User: My target is a bacterial HMA domain-containing protein, and my binder is a nanobody, numbered sequentially along its chain.

Target: MTKYTLVVDGMMCGMCESHVNDAVRKAFPVKKVTSSHSRKQTVVVAEEPIDEARLRQVIDATGYTVQSVSCEPYEKKGLFSWGK

Starting nanobody: EVQLVESGGGLVQPGGSLRLSCAASGVTFSIVTMGWFRQAPGKGREFVATHLSLGGYERTNYADSVKGRFTISRDNAGNSVYLQMNSLRAEDTAVYYCLFILYDSSTRPRFNDYWGQGTQVTVSS

Computed backbone of the complex, before any changes:
Amino acid sequence: MTKYTLVVDGMMCGMCESHVNDAVRKAFPVKKVTSSHSRKQTVVVAEEPIDEARLRQVIDATGYTVQSVSCEPYEKKGLFSWGK
Amino acid sequence: EVQLVESGGGLVQPGGSLRLSCAASGVTFSIVTMGWFRQAPGKGREFVATHLSLGGYERTNYADSVKGRFTISRDNAGNSVYLQMNSLRAEDTAVYYCLFILYDSSTRPRFNDYWGQGTQVTVSS
């Protein structure tokens, strides 16, 4: 799995967070998407790699601004990876 | 059914101006985003400008390539969005698409995208 962490400027409330989450869920087969307006952050977890340029376009279309995107391998282990 | 109709495209010389319009019909829900994207021949669709209005919160964004030259505006009395394009350049040549995002608290997903068919803008001497 791949985890994308986006810096997203312009979200001000929970409705803004829902707006971004809906846009991502509609566009990509994601395992999880969460947004935090206070942290200016959207986190996307997907089983298959997502085109980062398209991910930016999808969020730009909402009216919020993607300032950066980072990605890293993500492996969900049981119980928070306590040495399983 | 929601329908978007763009107009105002055409042929213009470099340095010229055009004003694009997009009118929505069949809108029964709140419009939260109005925007413009463009697609040049052989390229992907690119962000141009958005106007977000959500609750009392408003936000206007522009692509860096158009800042200072293009202005987005909306008609508060109707369901229309405009793009004033000044100081046009050859690289502004594209099909311009309008986008509306509507909010419906009774559905999942609650935010839904609607795109127009596009209007051609050509900047050429």
């Amino acid at each position: 799995m791949t985890k994308y962490t986006l810096v997203v400027d312009g979200m001000m409330c929970g409705m803004c967070e829902s707006h971004v989450n809906d846009a991502v869920r509609k566009a990509f087969p994601v395992k999880k998407v969460t947004s935090s307006h206070s942290r200016k952050q959207t986190v996307v977890v997907a089983e298959e790699p997502i085109d980062e340029a398209r991910l930016r376009q999808v969020i730009d279309a909402t009216g919020y601004t993607v300032q950066s995107v980072s990605c890293e391998p993500y492996e969900k282990k049981g119980l928070f990876s306590w040495g399983k | 059914e929601v329908q978007l109709v763009e107009s105002g495209g055409g042929l213009v010389q470099p340095g010229g101006s055009l004003r694009l319009s997009c009118a929505a019909s069949g809108v029964t829900f709140s419009i939260v985003t109005m925007g413009w994207f463009r697609q040049a021949p052989g390229k992907g669709r690119e962000f141009v400008a958005t106007h977000l209005s959500l609750g009392g919160y408003e936000r206007t964004n522009y692509a860096d390539s158009v800042k200072g030259r293009f202005t987005i505006s909306r008609d508060n009395a109707g369901n229309s969005v405009y793009l004033q394009m000044n100081s046009l350049r050859a690289e502004d040549t594209a099909v311009y698409y309008c986008l509306f995002i509507l909010y419906d608290s009774s559905t999942r997903p609650r935010f839904n995208d609607y795109w127009g068919q596009g209007t051609q803008v050509t900047v050429s001497s």

Where is the site?

Model: It covers the target's helical residues from M15 to K26 and Q57 to T62, strand residues D9 and T65, and loop residues G10, M12, G63 and Y64. All structures and binding effects here are computed predictions, not measurements.

User: Would swapping the starting design for the L99F mutant improve binding?

Model: Yes, an improvement is predicted. This CDR3 position rests against target A61 with either side chain, and the ring may cover that small hydrophobic residue more fully. The nanobody's framework F47 gains contacts with target Q57 and A61, while its L54 loses target C16 and its R59 loses a backbone hydrogen bond to target D9. L99F becomes the baseline.

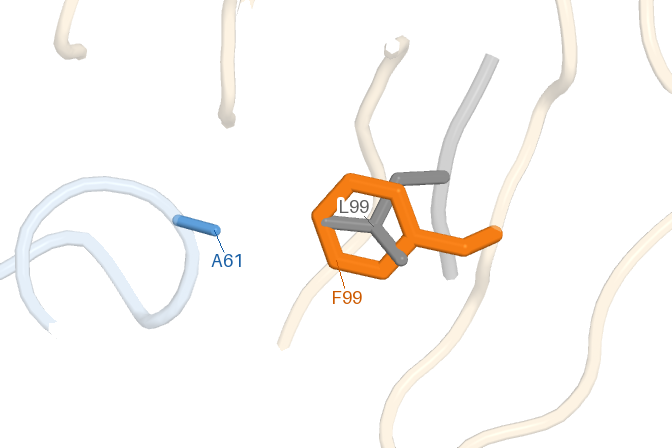
L99F beside target A61, with the old side chain gray, the new one orange and target residues blue. Each close-up shows one of several predicted models, with close polar atoms joined by dashes; the text goes by what most predictions agree on, which may be fewer bonds.

User: How does T33F with Y103R fare against that baseline?

Model: It fares far worse in the prediction, with no reliable binding arrangement. In CDR1, T33 fits against target T62 and hydrogen-bonds to its backbone; in CDR3, Y103 touches target M15. Phenylalanine adds bulk and removes the hydroxyl, while arginine brings charge to a greasy contact. Either could be responsible.

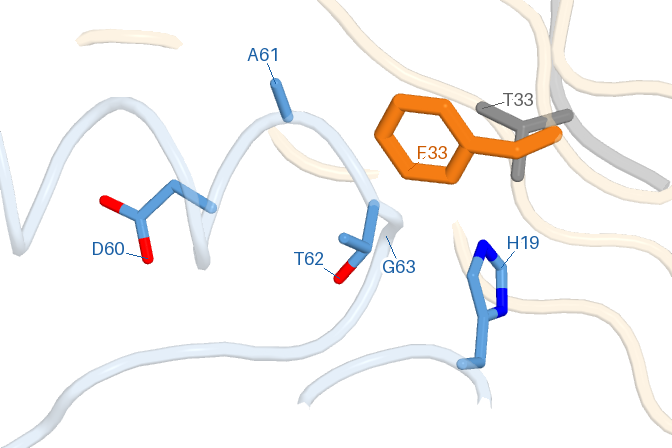
T33F laid onto the earlier design's pose, near target H19, A61 and T62.

User: Rank F99W with F111D against the baseline: which binds more strongly?

Model: The baseline is predicted to. W99 still touches target A61, but aspartate keeps no consistent contact where CDR3's F111 lies across target M15, S18, H19 and D22. Losing that ring and bringing an acid toward D22 are plausible causes, though the tryptophan's effect is not separated.

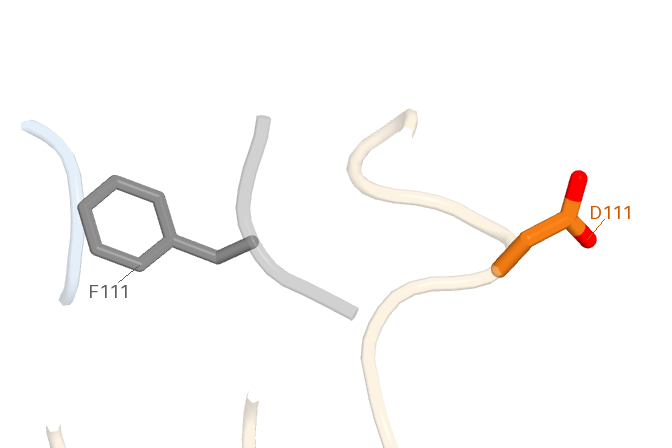
F111D, with the old binder laid onto the new pose and no target residue close enough to draw.

User: Which way does T33G with F99L shift affinity?

Model: Downward; predicted affinity drops sharply, and the placement becomes uncertain. F99L restores the original leucine by target A61, so this is simply the starting design with T33G. That points to glycine, which has no side chain to meet target T62.

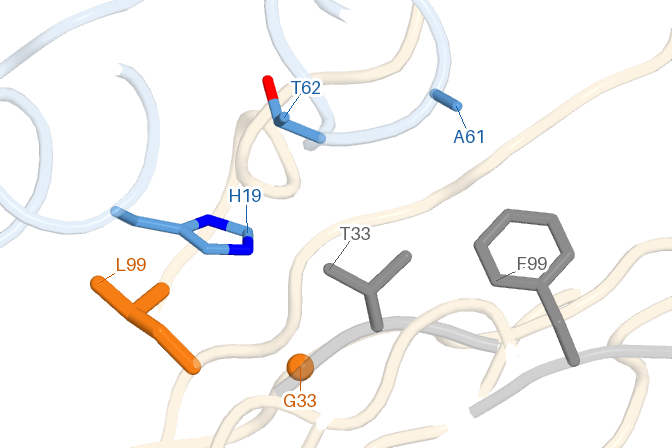
T33G and F99L near target H19, A61 and T62.

User: Is the R59L mutant a weaker or stronger partner?

Model: Much weaker, the modeling suggests, with no dependable pose. CDR2's R59 forms a salt bridge with target D9, touches G10, and hydrogen-bonds to T65 and the G63 backbone. Leucine can supply none of those polar interactions, which probably anchor this edge of the site.

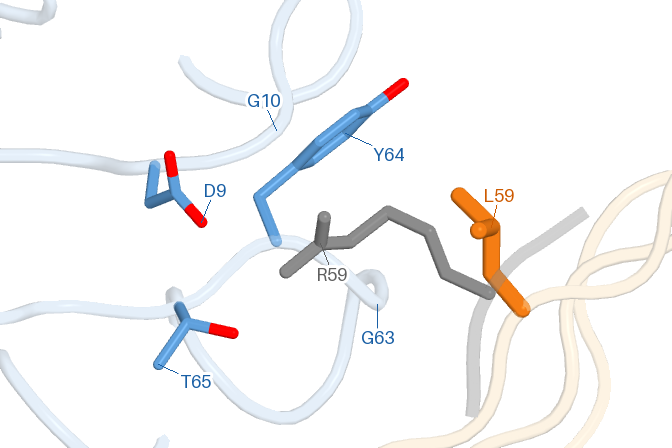
R59L laid onto the earlier design's pose, near target D9, G63 and T65.

User: Would I regret ordering R59L with N112D?

Model: Probably; computed binding gets far worse, again without a credible pose. CDR3's N112 hydrogen-bonds to target K26, and aspartate could in principle pair with that lysine. It does not rescue R59L here, and its own effect stays unknown.

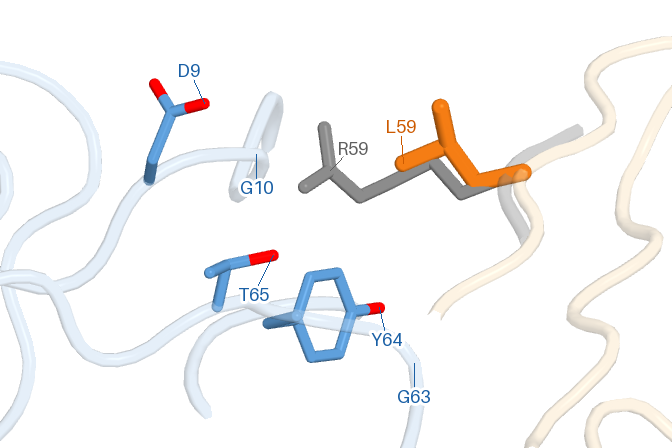
R59L from the double mutant, laid onto the earlier design's pose near target D9, G63 and T65.

User: Would switching to T50N improve our hit?

Model: No, a setback is predicted. CDR2's T50 sits against target A61, whereas asparagine hydrogen-bonds to the D60 and A61 backbone. Nanobody L54 regains target C16, but F47 loses its hold on target Q57 and D60. The longer side chain may win its bonds by displacing neighboring packing.

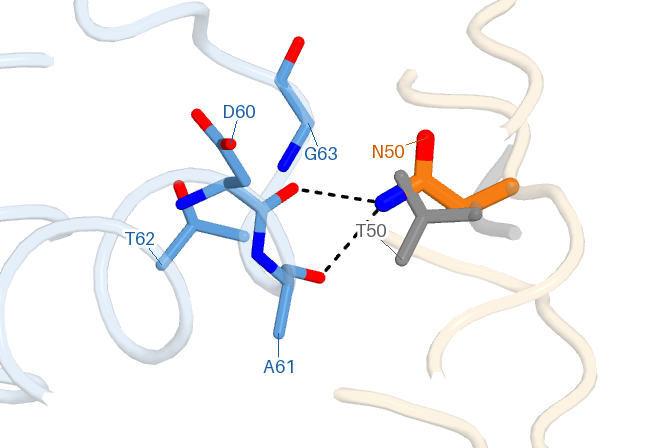
T50N near target D60, A61, T62 and G63.

User: Briefly, how does L54Q with I101G fare?

Model: It is expected to fare worse. CDR2's L54 trades hydrophobic contact with target M15 for a glutamine hydrogen bond to Y64. CDR3's I101 touches target T62, while glycine makes no lasting contact. Both substitutions remove nonpolar surface, so either might explain the decline.

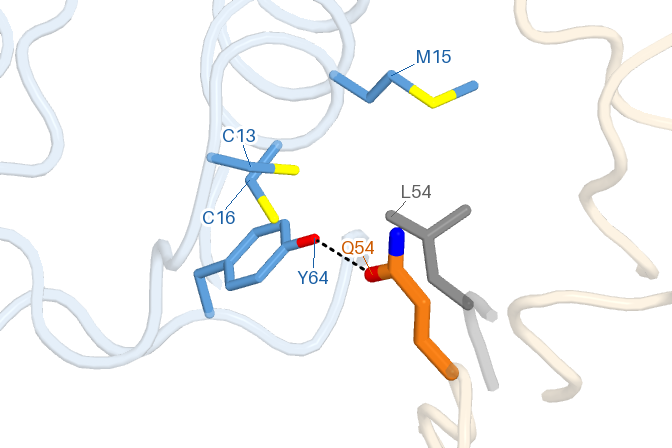
L54Q near target C13, M15, C16 and Y64.

User: Which binds more strongly, I101T with D113F or the baseline?

Model: The mutant is predicted to be stronger. In CDR3, D113 gives up a salt bridge with target K26, and phenylalanine lies against D22, A23 and K26. T101 only grazes target H19 instead of meeting T62, and nanobody T33 loses its hydrogen bond to T62. Covering this helix may be worth more than an exposed ion pair, but neither substitution is tested alone. Both enter the baseline.

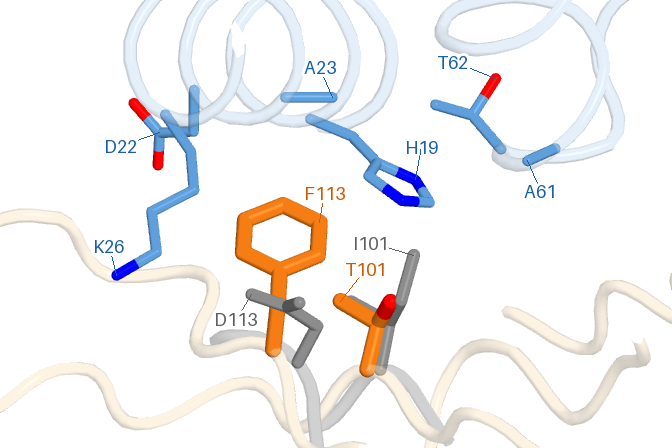
D113F and I101T near target H19, D22, A23, K26 and T62.

User: Predict the direction for R59K with T101V.

Model: Steeply downward in the modeling, with no trustworthy placement. Lysine keeps the charge but lacks arginine's forked tip, which can reach target D9, G63 and T65 together. Valine removes a hydroxyl near target H19. The R59L result makes lysine the likelier culprit, without proving it.

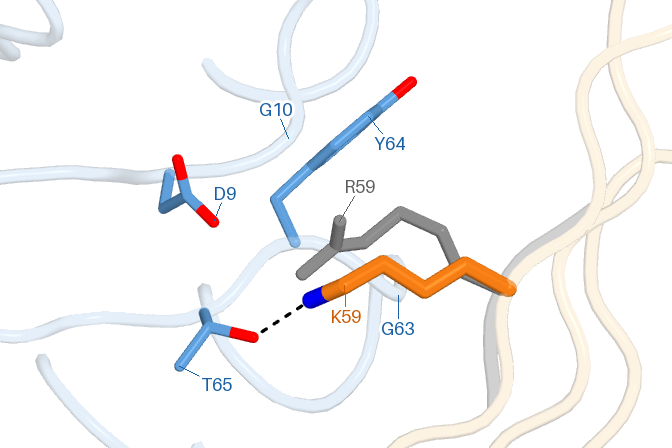
R59K near target D9, G10, G63 and T65.

User: Is V32I with T50S a weaker or stronger partner?

Model: Stronger, by prediction. CDR1's V32 only brushes target H19, while the longer isoleucine settles against both H19 and M15. S50 keeps contact with target A61, and the backbone hydrogen bond at this position moves from A61 to D60. Nanobody T33 recovers its bond to target T62, and T101 sits closer against H19. The fit seems snugger, though the credit cannot be divided. Both substitutions join the baseline.

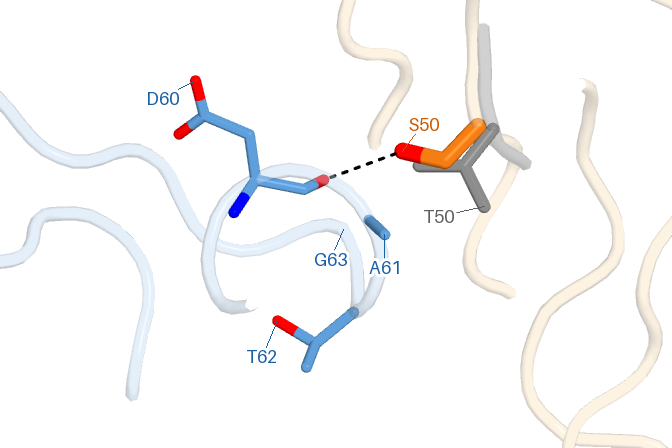
T50S near target D60, A61, T62 and G63.

User: Is Y57V with Y103F something I'd regret ordering?

Model: Probably; predicted binding gets worse. CDR2's Y57 hydrogen-bonds to the target's G10 backbone and leans on M12, and valine maintains neither contact. F103 touches target M15 just as tyrosine does, so position 57 is the more likely cause.

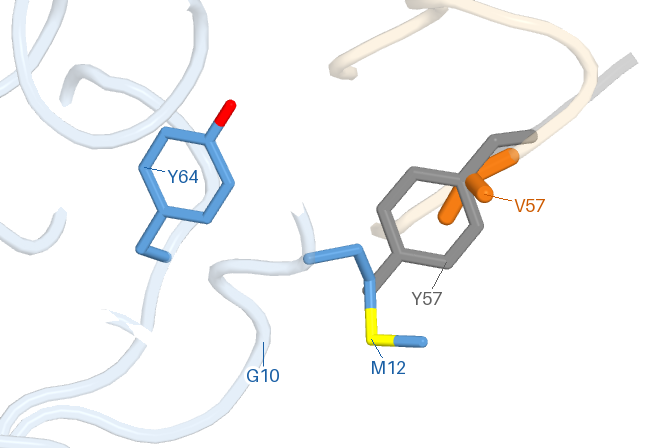
Y57V near target G10, M12 and Y64.

User: Would swapping in R59A with F111G help?

Model: No, a large setback is predicted, with no convincing pose. Alanine cannot reproduce R59's network around target D9, G63 and T65, and glycine removes the ring covering target M15 through D22. Either loss might suffice.

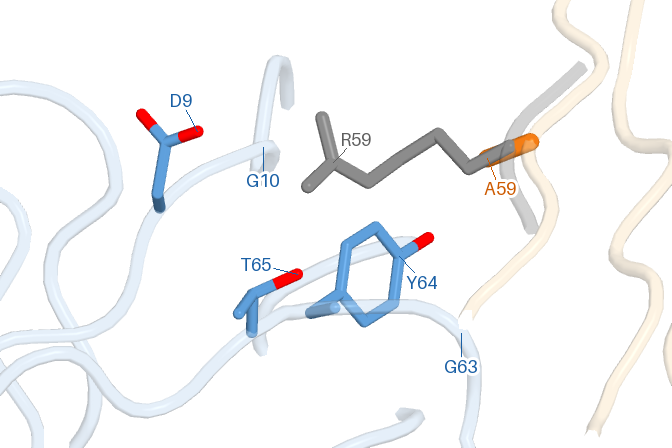
R59A laid onto the earlier design's pose, near target D9, G63 and T65.

User: How does Y57E fare?

Model: Far worse, according to the prediction. Glutamate holds neither target G10 nor M12, and the nanobody's framework N61 shifts its packing from target G63 to D60. Beyond the lost ring, a negative charge may be unwelcome near target D9.

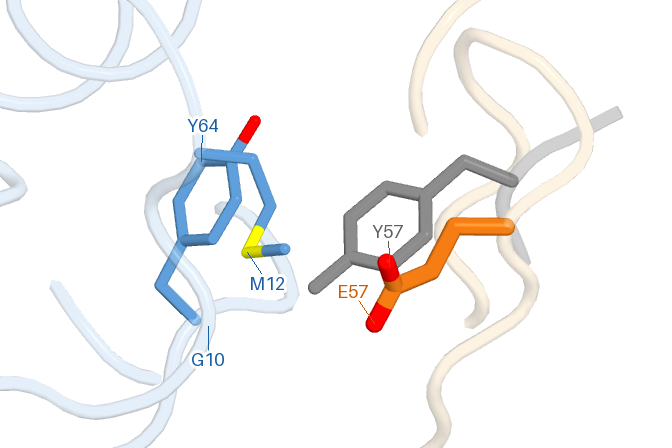
Y57E near target G10, M12 and Y64.

User: Rank Y57N against the baseline.

Model: The baseline has the stronger predicted binding. Asparagine keeps the hydrogen bond to the target's G10 backbone but loses M12. That suggests tyrosine's ring contributes something the bond alone cannot replace.

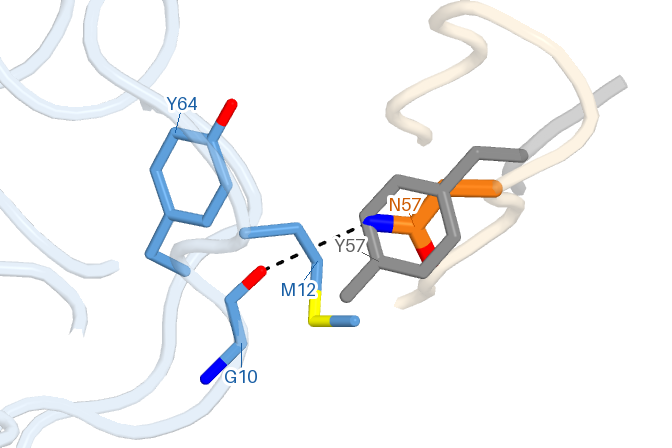
Y57N near target G10, M12 and Y64.

User: Where does T33E with L54I move affinity?

Model: Far downward, as computed, and the pose is unresolved. Glutamate puts a long, charged side chain where T33 fits against target T62, and isoleucine changes the branching that meets target M15. Position 33 is the likelier problem given its other substitutions, but the two effects are not separated.

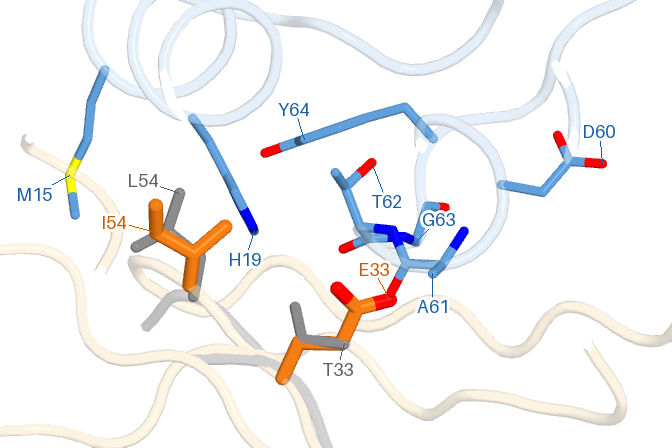
T33E and L54I laid onto the earlier design's pose, near target M15, H19, T62 and Y64.

User: Which design is best overall?

Model: The baseline carrying V32I, T50S, L99F, I101T and D113F. Its predicted binding is far better than the starting design's, and its interface is modeled with confidence.

Final nanobody: EVQLVESGGGLVQPGGSLRLSCAASGVTFSIITMGWFRQAPGKGREFVASHLSLGGYERTNYADSVKGRFTISRDNAGNSVYLQMNSLRAEDTAVYYCFFTLYDSSTRPRFNFYWGQGTQVTVSS

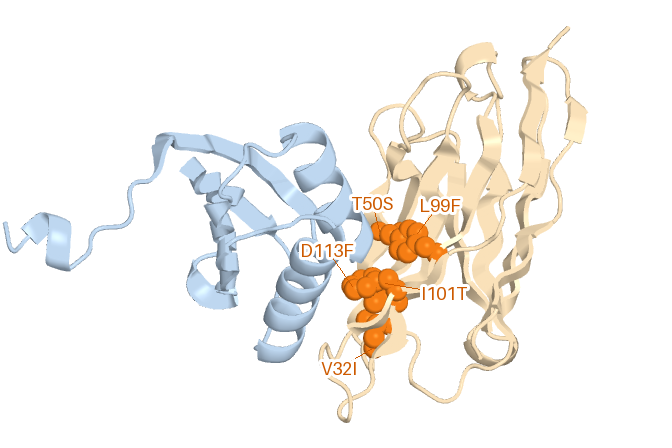
The final complex, with the target pale blue, the binder pale orange and side chains that differ from the start as orange spheres.

User: What does this target want from a binder?

Model: The predictions favor polar anchors alongside broad hydrophobic cover. On the nanobody, they favor arginine at 59 for target D9, G63 and T65, tyrosine at 57 for G10 and M12, and a compact threonine at 33 for T62. Around target A61, they favor phenylalanine at 99 and a small hydroxyl side chain at 50, supported by framework F37 and F47.

Along the target helix from M15 to K26, the favored design uses aromatic F111, F113 and Y103 with aliphatic I32 and L54, though evidence for these comes only from paired substitutions.

The predictions argue against replacing R59, shrinking or acidifying position 57, moving away from threonine at 33, lengthening position 50 to asparagine, or stripping the ring from 111. A new hydrogen bond is no assurance of a predicted gain when packing is lost with it.